# A minibinder for Rhizobium NifU

The target is the nitrogen fixation protein NifU from an unclassified Rhizobium.

Target sequence: MDDIYNSRILEFAGNIPRSGRLDPADAEASAHSKLCGSKVKVTIRMADGHITDFAHDVKACALGQASSSIMARNIVGASAEEIRVAREAMLDMLKADGEGPGGRFADMRILRPVKDYKARHASTMLTFDAVVDAIGQVEAQQSHPQPDAARPDTAHV

Starting binder: DLVFTPEEEAELERLGRAAERTFEEYSPDIPLDPEIRERYWEREERLREEVRRFFARVRARLAAAAQ

Modelled complex:
Amino acid sequence: MDDIYNSRILEFAGNIPRSGRLDPADAEASAHSKLCGSKVKVTIRMADGHITDFAHDVKACALGQASSSIMARNIVGASAEEIRVAREAMLDMLKADGEGPGGRFADMRILRPVKDYKARHASTMLTFDAVVDAIGQVEAQQSHPQPDAARPDTAHV
Amino acid sequence: DLVFTPEEEAELERLGRAAERTFEEYSPDIPLDPEIRERYWEREERLREEVRRFFARVRARLAAAAQ
């Protein structure tokens, strides 16, 4: 337990940037853990598949606060793919002893000790879950790709 | 990286133990009672503010020393 509440984690948790809500926002999403009651709400703006602005409201333990802090410090400029890759890397770090997120999200690796505290995995993932949800909403709004209109209905089954 | 005085190291340990205590009290087997949960979130918010103030003081000390 002492290794998990070190000075770096406490510093991130105590200095969460971008608290608030964007108005206007391109999407808003929440994620929560029914088990511990943690909740993260995010608002984003995106252009050309990249995050251009971000704000959040974080109700979490210190570990979830640290995770949200690192997200907020690094997310502006990130592509949707970078964030999805980082989410998968975070899960791998916690559940399968993976290396953890790289690149702009590399500070997330300070949360590696959380792998040994399964009840807290969800709290550290909420920011990723909310952001990926919000990105998916934006993509769905932008993405009304032309249907495969070249597919004739009945004659071609 | 921040450099801490021995007094600041002791305060870091206290803050870390307070976070650990809140973690243990808010375990997965705590009942889903909204009033109890709200009291725990109030404690979490107060602890976060203590941590914020602590790091603000450390940074101010270091900035003053660097001139």
């Amino acid at each position: 337990m002492d290794d998990i509440y070190n000075s770096r984690i406490l510093e991130f948790a105590g200095n969460i940037p971008r608290s608030g809500r964007l108005d206007p926002a391109d999407a808003e999403a929440s994620a929560h853990s029914k088990l511990c009651g943690s909740k993260v709400k995010v608002t984003i703006r995106m252009a050309d598949g990249h995050i251009t602005d971000f704000a959040h409201d974080v109700k979490a333990c210190a570990l979830g606060q640290a995770s949200s802090s690192i997200m907020a410090r690094n997310i502006v400029g990130a592509s949707a793919e970078e964030i999805r890759v980082a989410r998968e890397a975070m899960l791998d770090m916690l559940k399968a002893d993976g290396e953890g997120p790289g690149g702009r999200f590399a500070d997330m690796r300070i949360l590696r000790p959380v792998k040994d505290y399964k009840a807290r995995h969800a709290s550290t993932m909420l920011t990723f879950d909310a952001v990926v949800d919000a990105i998916g909403q934006v993509e769905a709004q932008q993405s009304h790709p032309q249907p495969d209109a070249a597919r004739p209905d009945t004659a071609h089954v | 990286d921040l450099v801490f005085t021995p007094e600041e190291e002791a305060e870091l340990e206290r803050l870390g133990r307070a976070a650990e205590r809140t973690f243990e009290e808010y375990s997965p087997d705590i009942p889903l009672d909204p009033e109890i949960r709200e009291r725990y979130w109030e404690r979490e918010e107060r602890l976060r503010e203590e941590v914020r103030r602590f790091f603000a003081r450390v940074r101010a000390r270091l900035a003053a020393a660097a001139q």

Every structure and binding outcome described here comes from computation rather than experiment.

## Helix 1 and the binder's N-terminus

The starting binder serves as the template, the best design so far, against which each variant is compared. The first mutation is A19L, in helix 1, where the alanine rests against target Y5. Following A19L, the binder is predicted to bind less tightly, so the template stays. The variant has no reliable modelled pose, but leucine may be an awkward fit so close to the tyrosine ring.

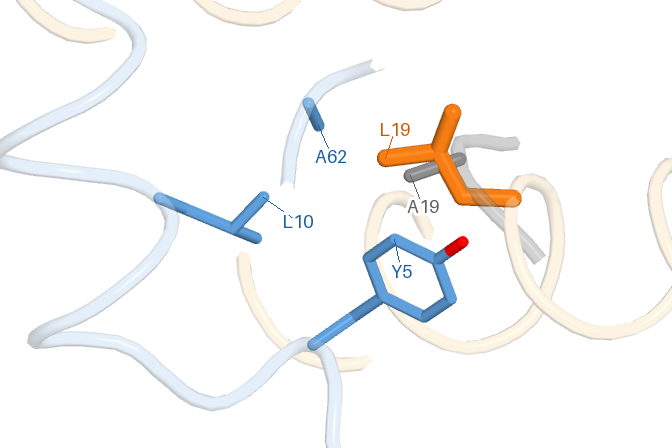
A19L near target Y5, L10 and A62, with the old side chain in gray, the new one in orange and target residues in blue. Here and below, any dashes link polar atoms that lie close in one sampled model; the discussion ignores those that don't recur across predictions.

L2R alters the binder's N-terminal loop, where the leucine only grazes target E11. This variant is predicted to leave the binder about as able to bind, and it is not kept. The arginine finds no lasting partner, and binder R59 loses its salt bridge to E11. A positive charge near an acidic residue does not guarantee an ion pair.

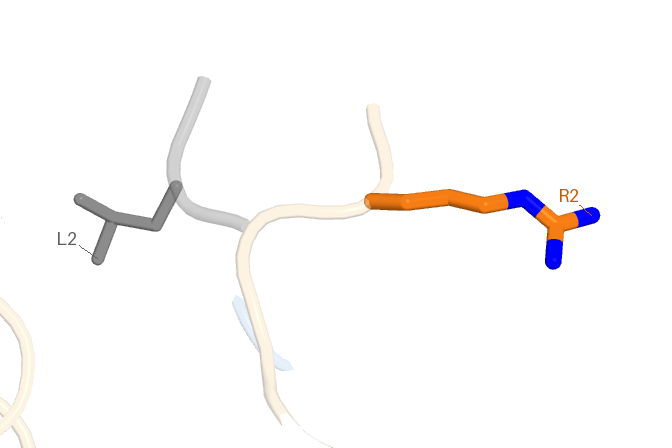
L2R, with the old binder laid onto the new pose and no target residue near enough to draw.

A19N replaces the alanine beside target Y5 with a polar residue. What A19N does, in the model, is leave binding much as it was, so alanine stays. The asparagine touches Y5 and also reaches target A62. Taken with A19L, this suggests that the site tolerates a compact amide better than a somewhat bulkier hydrocarbon.

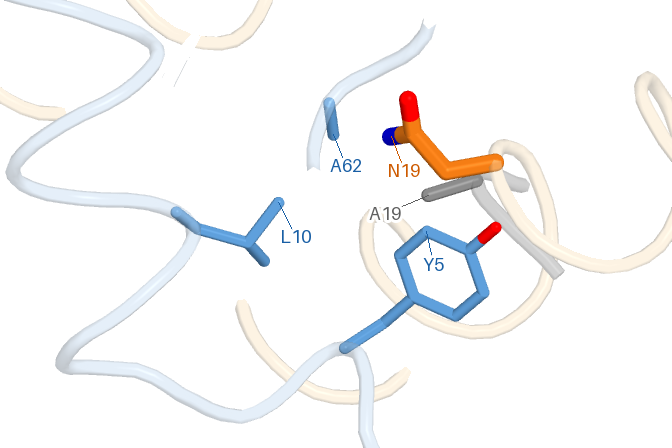
A19N beside target Y5, L10 and A62.

## The end of helix 2 and the edge near target K34

Binder F55, in helix 2, lies against L10 and E11 of a target helix. After F55T, the binder is expected to bind more loosely, and the mutation is dropped. No dependable pose emerges. Threonine is short and branches next to the backbone, so it probably cannot cover the surface that the ring does.

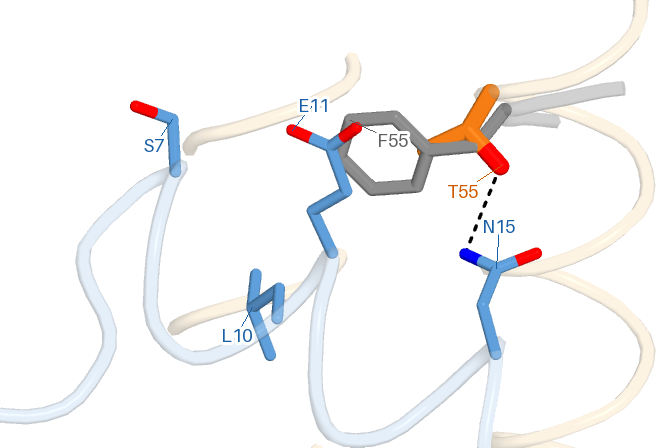
F55T facing target S7, L10, E11 and N15.

F55P puts proline in place of that same ring over target L10 and E11. If F55P is engineered into the binder, the target is predicted to find it a far looser partner, so F55 stays. The pose is again uncertain. Proline removes the aromatic surface and has no backbone NH for a helical hydrogen bond, so it may also distort helix 2.

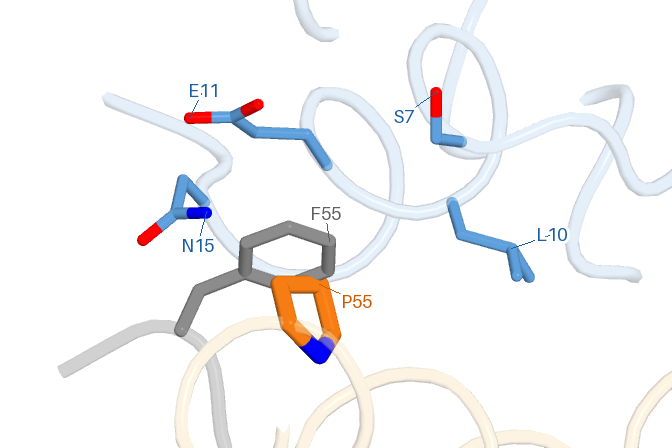
F55P facing target S7, L10, E11 and N15.

L32M sits at the far end of helix 1, where the leucine just brushes target K34. Under L32M, predicted affinity holds roughly steady, and the template is unchanged. The methionine skims target L35 and C36 instead. Binder L2, L12 and P31 pick up contacts with target E11, L10 and L35 respectively, while binder F4 leaves target S7 and the R59 salt bridge opens. These shifts may simply offset one another.

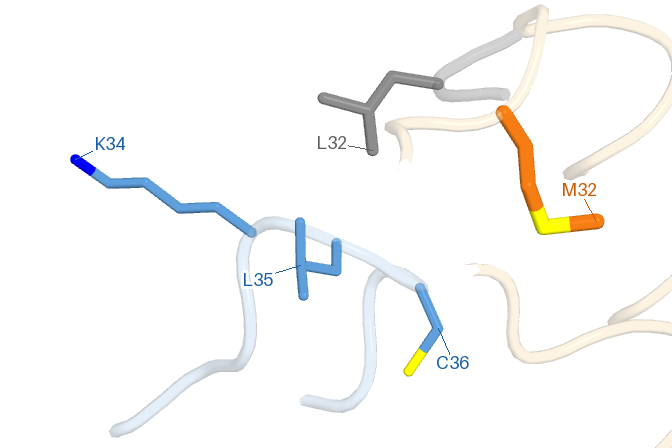
L32M near target K34, L35 and C36.

F55Y adds a hydroxyl to the binder ring that covers target L10 and E11. Following F55Y, the binder is expected to hold the target less tightly, and phenylalanine is retained. The model cannot place this variant with confidence. The hydroxyl may lack room or a hydrogen-bond partner; either way, being aromatic does not seem to be enough.

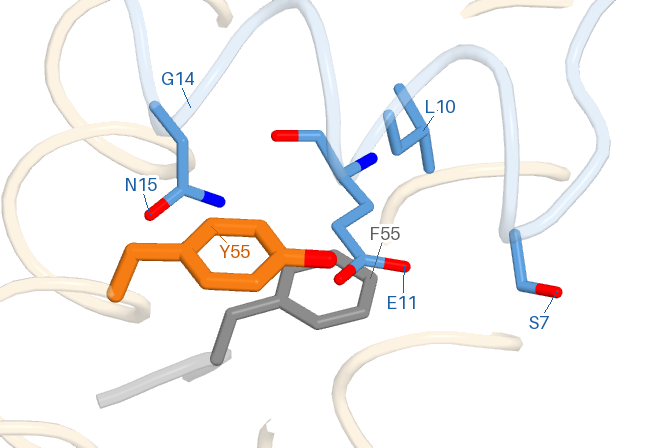
F55Y among target S7, L10, E11, G14 and N15.

One helical turn further on, R59Y replaces an arginine that forms a salt bridge with target E11 and a hydrogen bond with target N15. The R59Y variant is predicted to be far better able to bind, and it becomes the template. The tyrosine both hydrogen-bonds to E11 and packs against it, while binder I30 gains contact with target C36. Exposed salt bridges compete with water and are often worth little, so a stiffer side chain offering both a ring face and a hydroxyl plausibly suits E11 better.

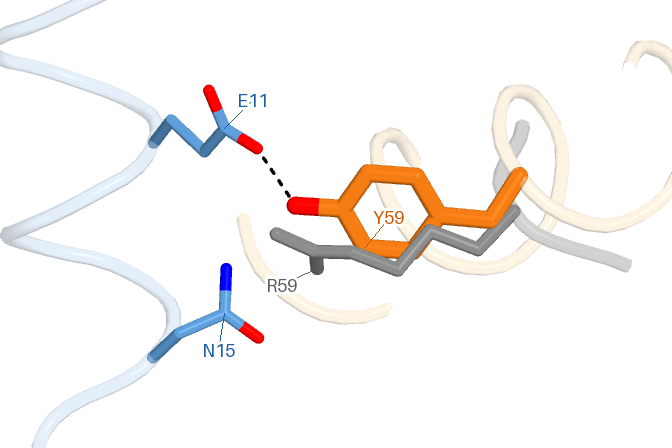
R59Y with target E11 and N15.

With Y59 in place, F55M exchanges the ring on target L10 and E11 for a flexible, nonpolar chain. What F55M does, by prediction, is sharply reduce binding, so it is set aside. There is no trustworthy pose to inspect. Since threonine, proline, tyrosine and methionine all fall short, the site seems to favor a flat, rigid and wholly nonpolar side chain.

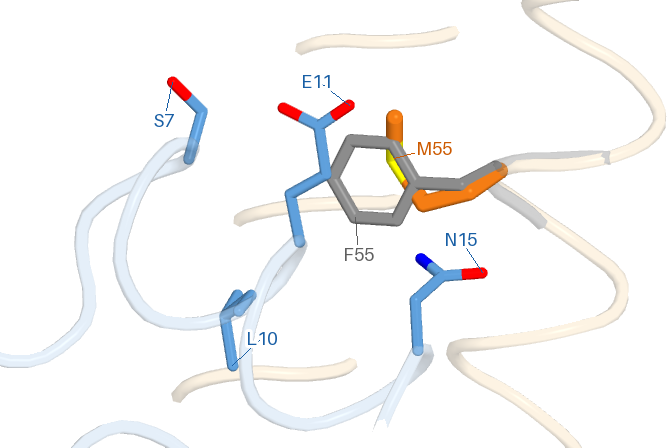
F55M, laid onto the earlier design's pose, with target S7, L10, E11 and N15.

## Around target S7, L10 and G14

F54N changes a helix 2 residue that has no persistent contact with the target. After F54N, the modelled binder binds more loosely, and F54 is kept. The asparagine does not engage the target either, but binder L12 loses its contact with target S7. F54 may help hold the binder's helices together, supporting the interface from behind.

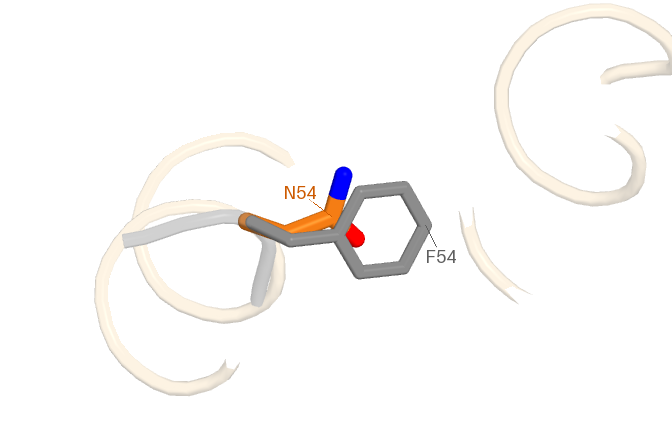
F54N, with no target residue close enough to be drawn.

L12Y, in helix 1, replaces the leucine that sits against target S7. With L12Y engineered in, the target is expected to find the binder a much looser partner, and the template stands. Yet the tyrosine touches target N6, S7 and L10 and hydrogen-bonds to the S7 backbone. These contacts do not explain the result, a reminder that touching more of the target need not mean fitting it better.

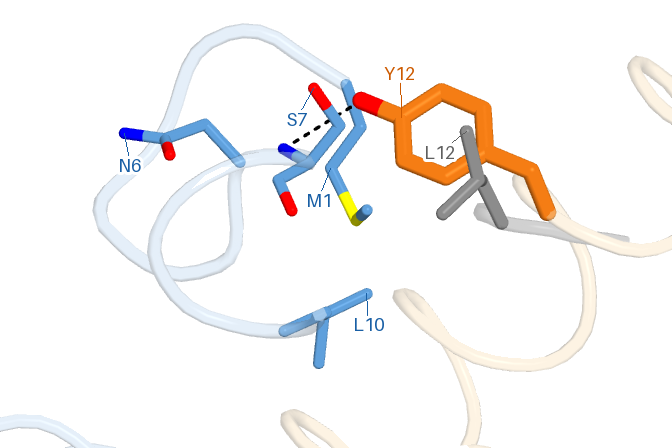
L12Y beside target M1, N6, S7 and L10.

R52D reverses the charge of a helix 2 residue that lies over target G14. Under R52D, computed affinity goes down, so arginine stays. The aspartate still touches G14, leaving the cause unclear. A negative charge may be unwelcome about a turn from target E11, and aspartate also supports a helix less well than arginine.

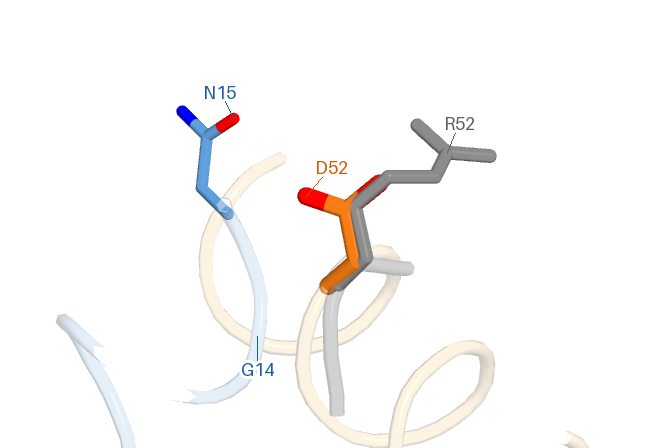
R52D near target G14 and N15.

Next door, V51I adds a carbon to the binder valine that contacts target L10 and G14. Following V51I, the binder is predicted to bind more tightly, and this variant becomes the template. The isoleucine keeps the same partners, and binder R48 gains contact with target A13. Glycine has no side chain, so G14 probably leaves a hollow that isoleucine fills more completely.

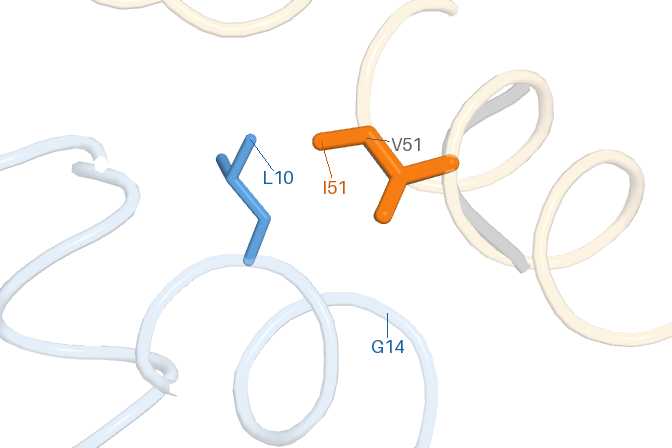
V51I against target L10 and G14.

## Around the target's C36 loop

W41L shrinks a helix 2 residue that spreads across target G37, S38, K59 and A60. The W41L variant is predicted to leave the binder better able to bind, and it is carried forward. The leucine itself touches only K59, and binder R48 loses target I16. However, binder P31 now meets target L35, R37 meets target G37, and E44 meets target C61. Removing the bulky ring may let these neighbors settle closer to the target.

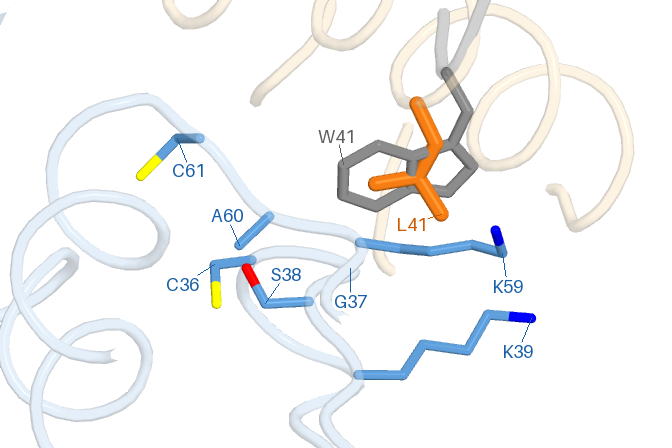
W41L with target C36, G37, S38, K39, K59, A60 and C61.

The adjacent binder residue, Y40, makes only glancing contact with target C36 and C61, and Y40L trades its ring for leucine. What Y40L does, in the model, is greatly reduce binding, so the tyrosine remains. The leucine has no stable target contact. Although binder Y26 gains C36, both F23 and I30 lose it, and L41 leaves target K59. Y40 probably braces the surrounding side chains, which would make it more important than its own contacts suggest.

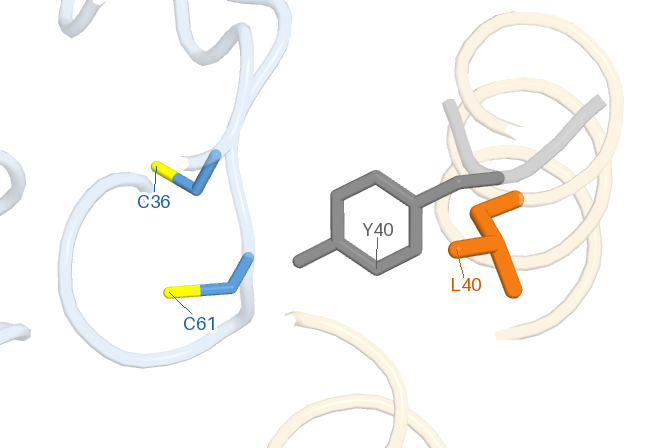
Y40L near target C36 and C61.

F23W enlarges a helix 1 ring that, in the current template, rests on target C36 and R120. After F23W, the binder is expected to bind more tightly, and the variant becomes the template. The tryptophan keeps both partners, and its broader ring may cover the cysteine and arginine better. Elsewhere, binder E38 forms a salt bridge with target K39, R37 reaches target K34 and L41 reaches target G37, while P31 loses target L35. Some of the benefit may come from these adjustments.

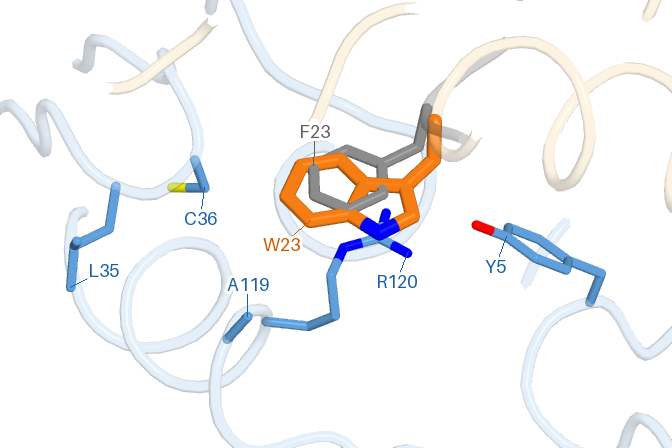
F23W with target Y5, L35, C36, A119 and R120.

## The whole interface

The best design combines R59Y, V51I, W41L and F23W. It has a confidently modelled interface and is predicted to bind far better than the starting binder.

Final binder: DLVFTPEEEAELERLGRAAERTWEEYSPDIPLDPEIRERYLEREERLREEIRRFFARVYARLAAAAQ

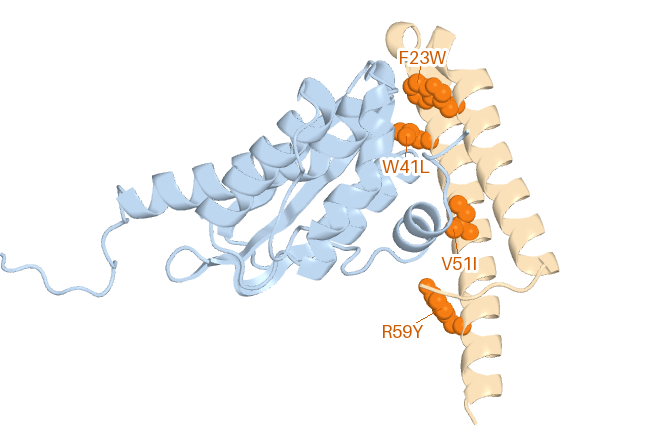
The final complex, with the target in pale blue, the binder in pale orange and the mutated side chains as orange spheres.

Along the target stretch from L10 to N15, the predictions favor isoleucine at binder position 51, phenylalanine at 55 and tyrosine at 59, which in the final model hydrogen-bonds to both E11 and N15. Arginine is preferred to aspartate at 52. Near target Y5 and S7, they favor alanine or asparagine at binder position 19 and leucine at 12.

Around target C36, they favor a large aromatic at binder position 23, which also contacts target R120, but leucine over tryptophan at 41, against target G37, K39 and K59. Binder Y40 and F54 appear worth keeping as supports, whereas the substitutions tried at 2 and 32 make little difference. The predictions argue against replacing F55, placing leucine at 19 or tyrosine at 12, putting aspartate at 52, or removing the rings at 40 and 54.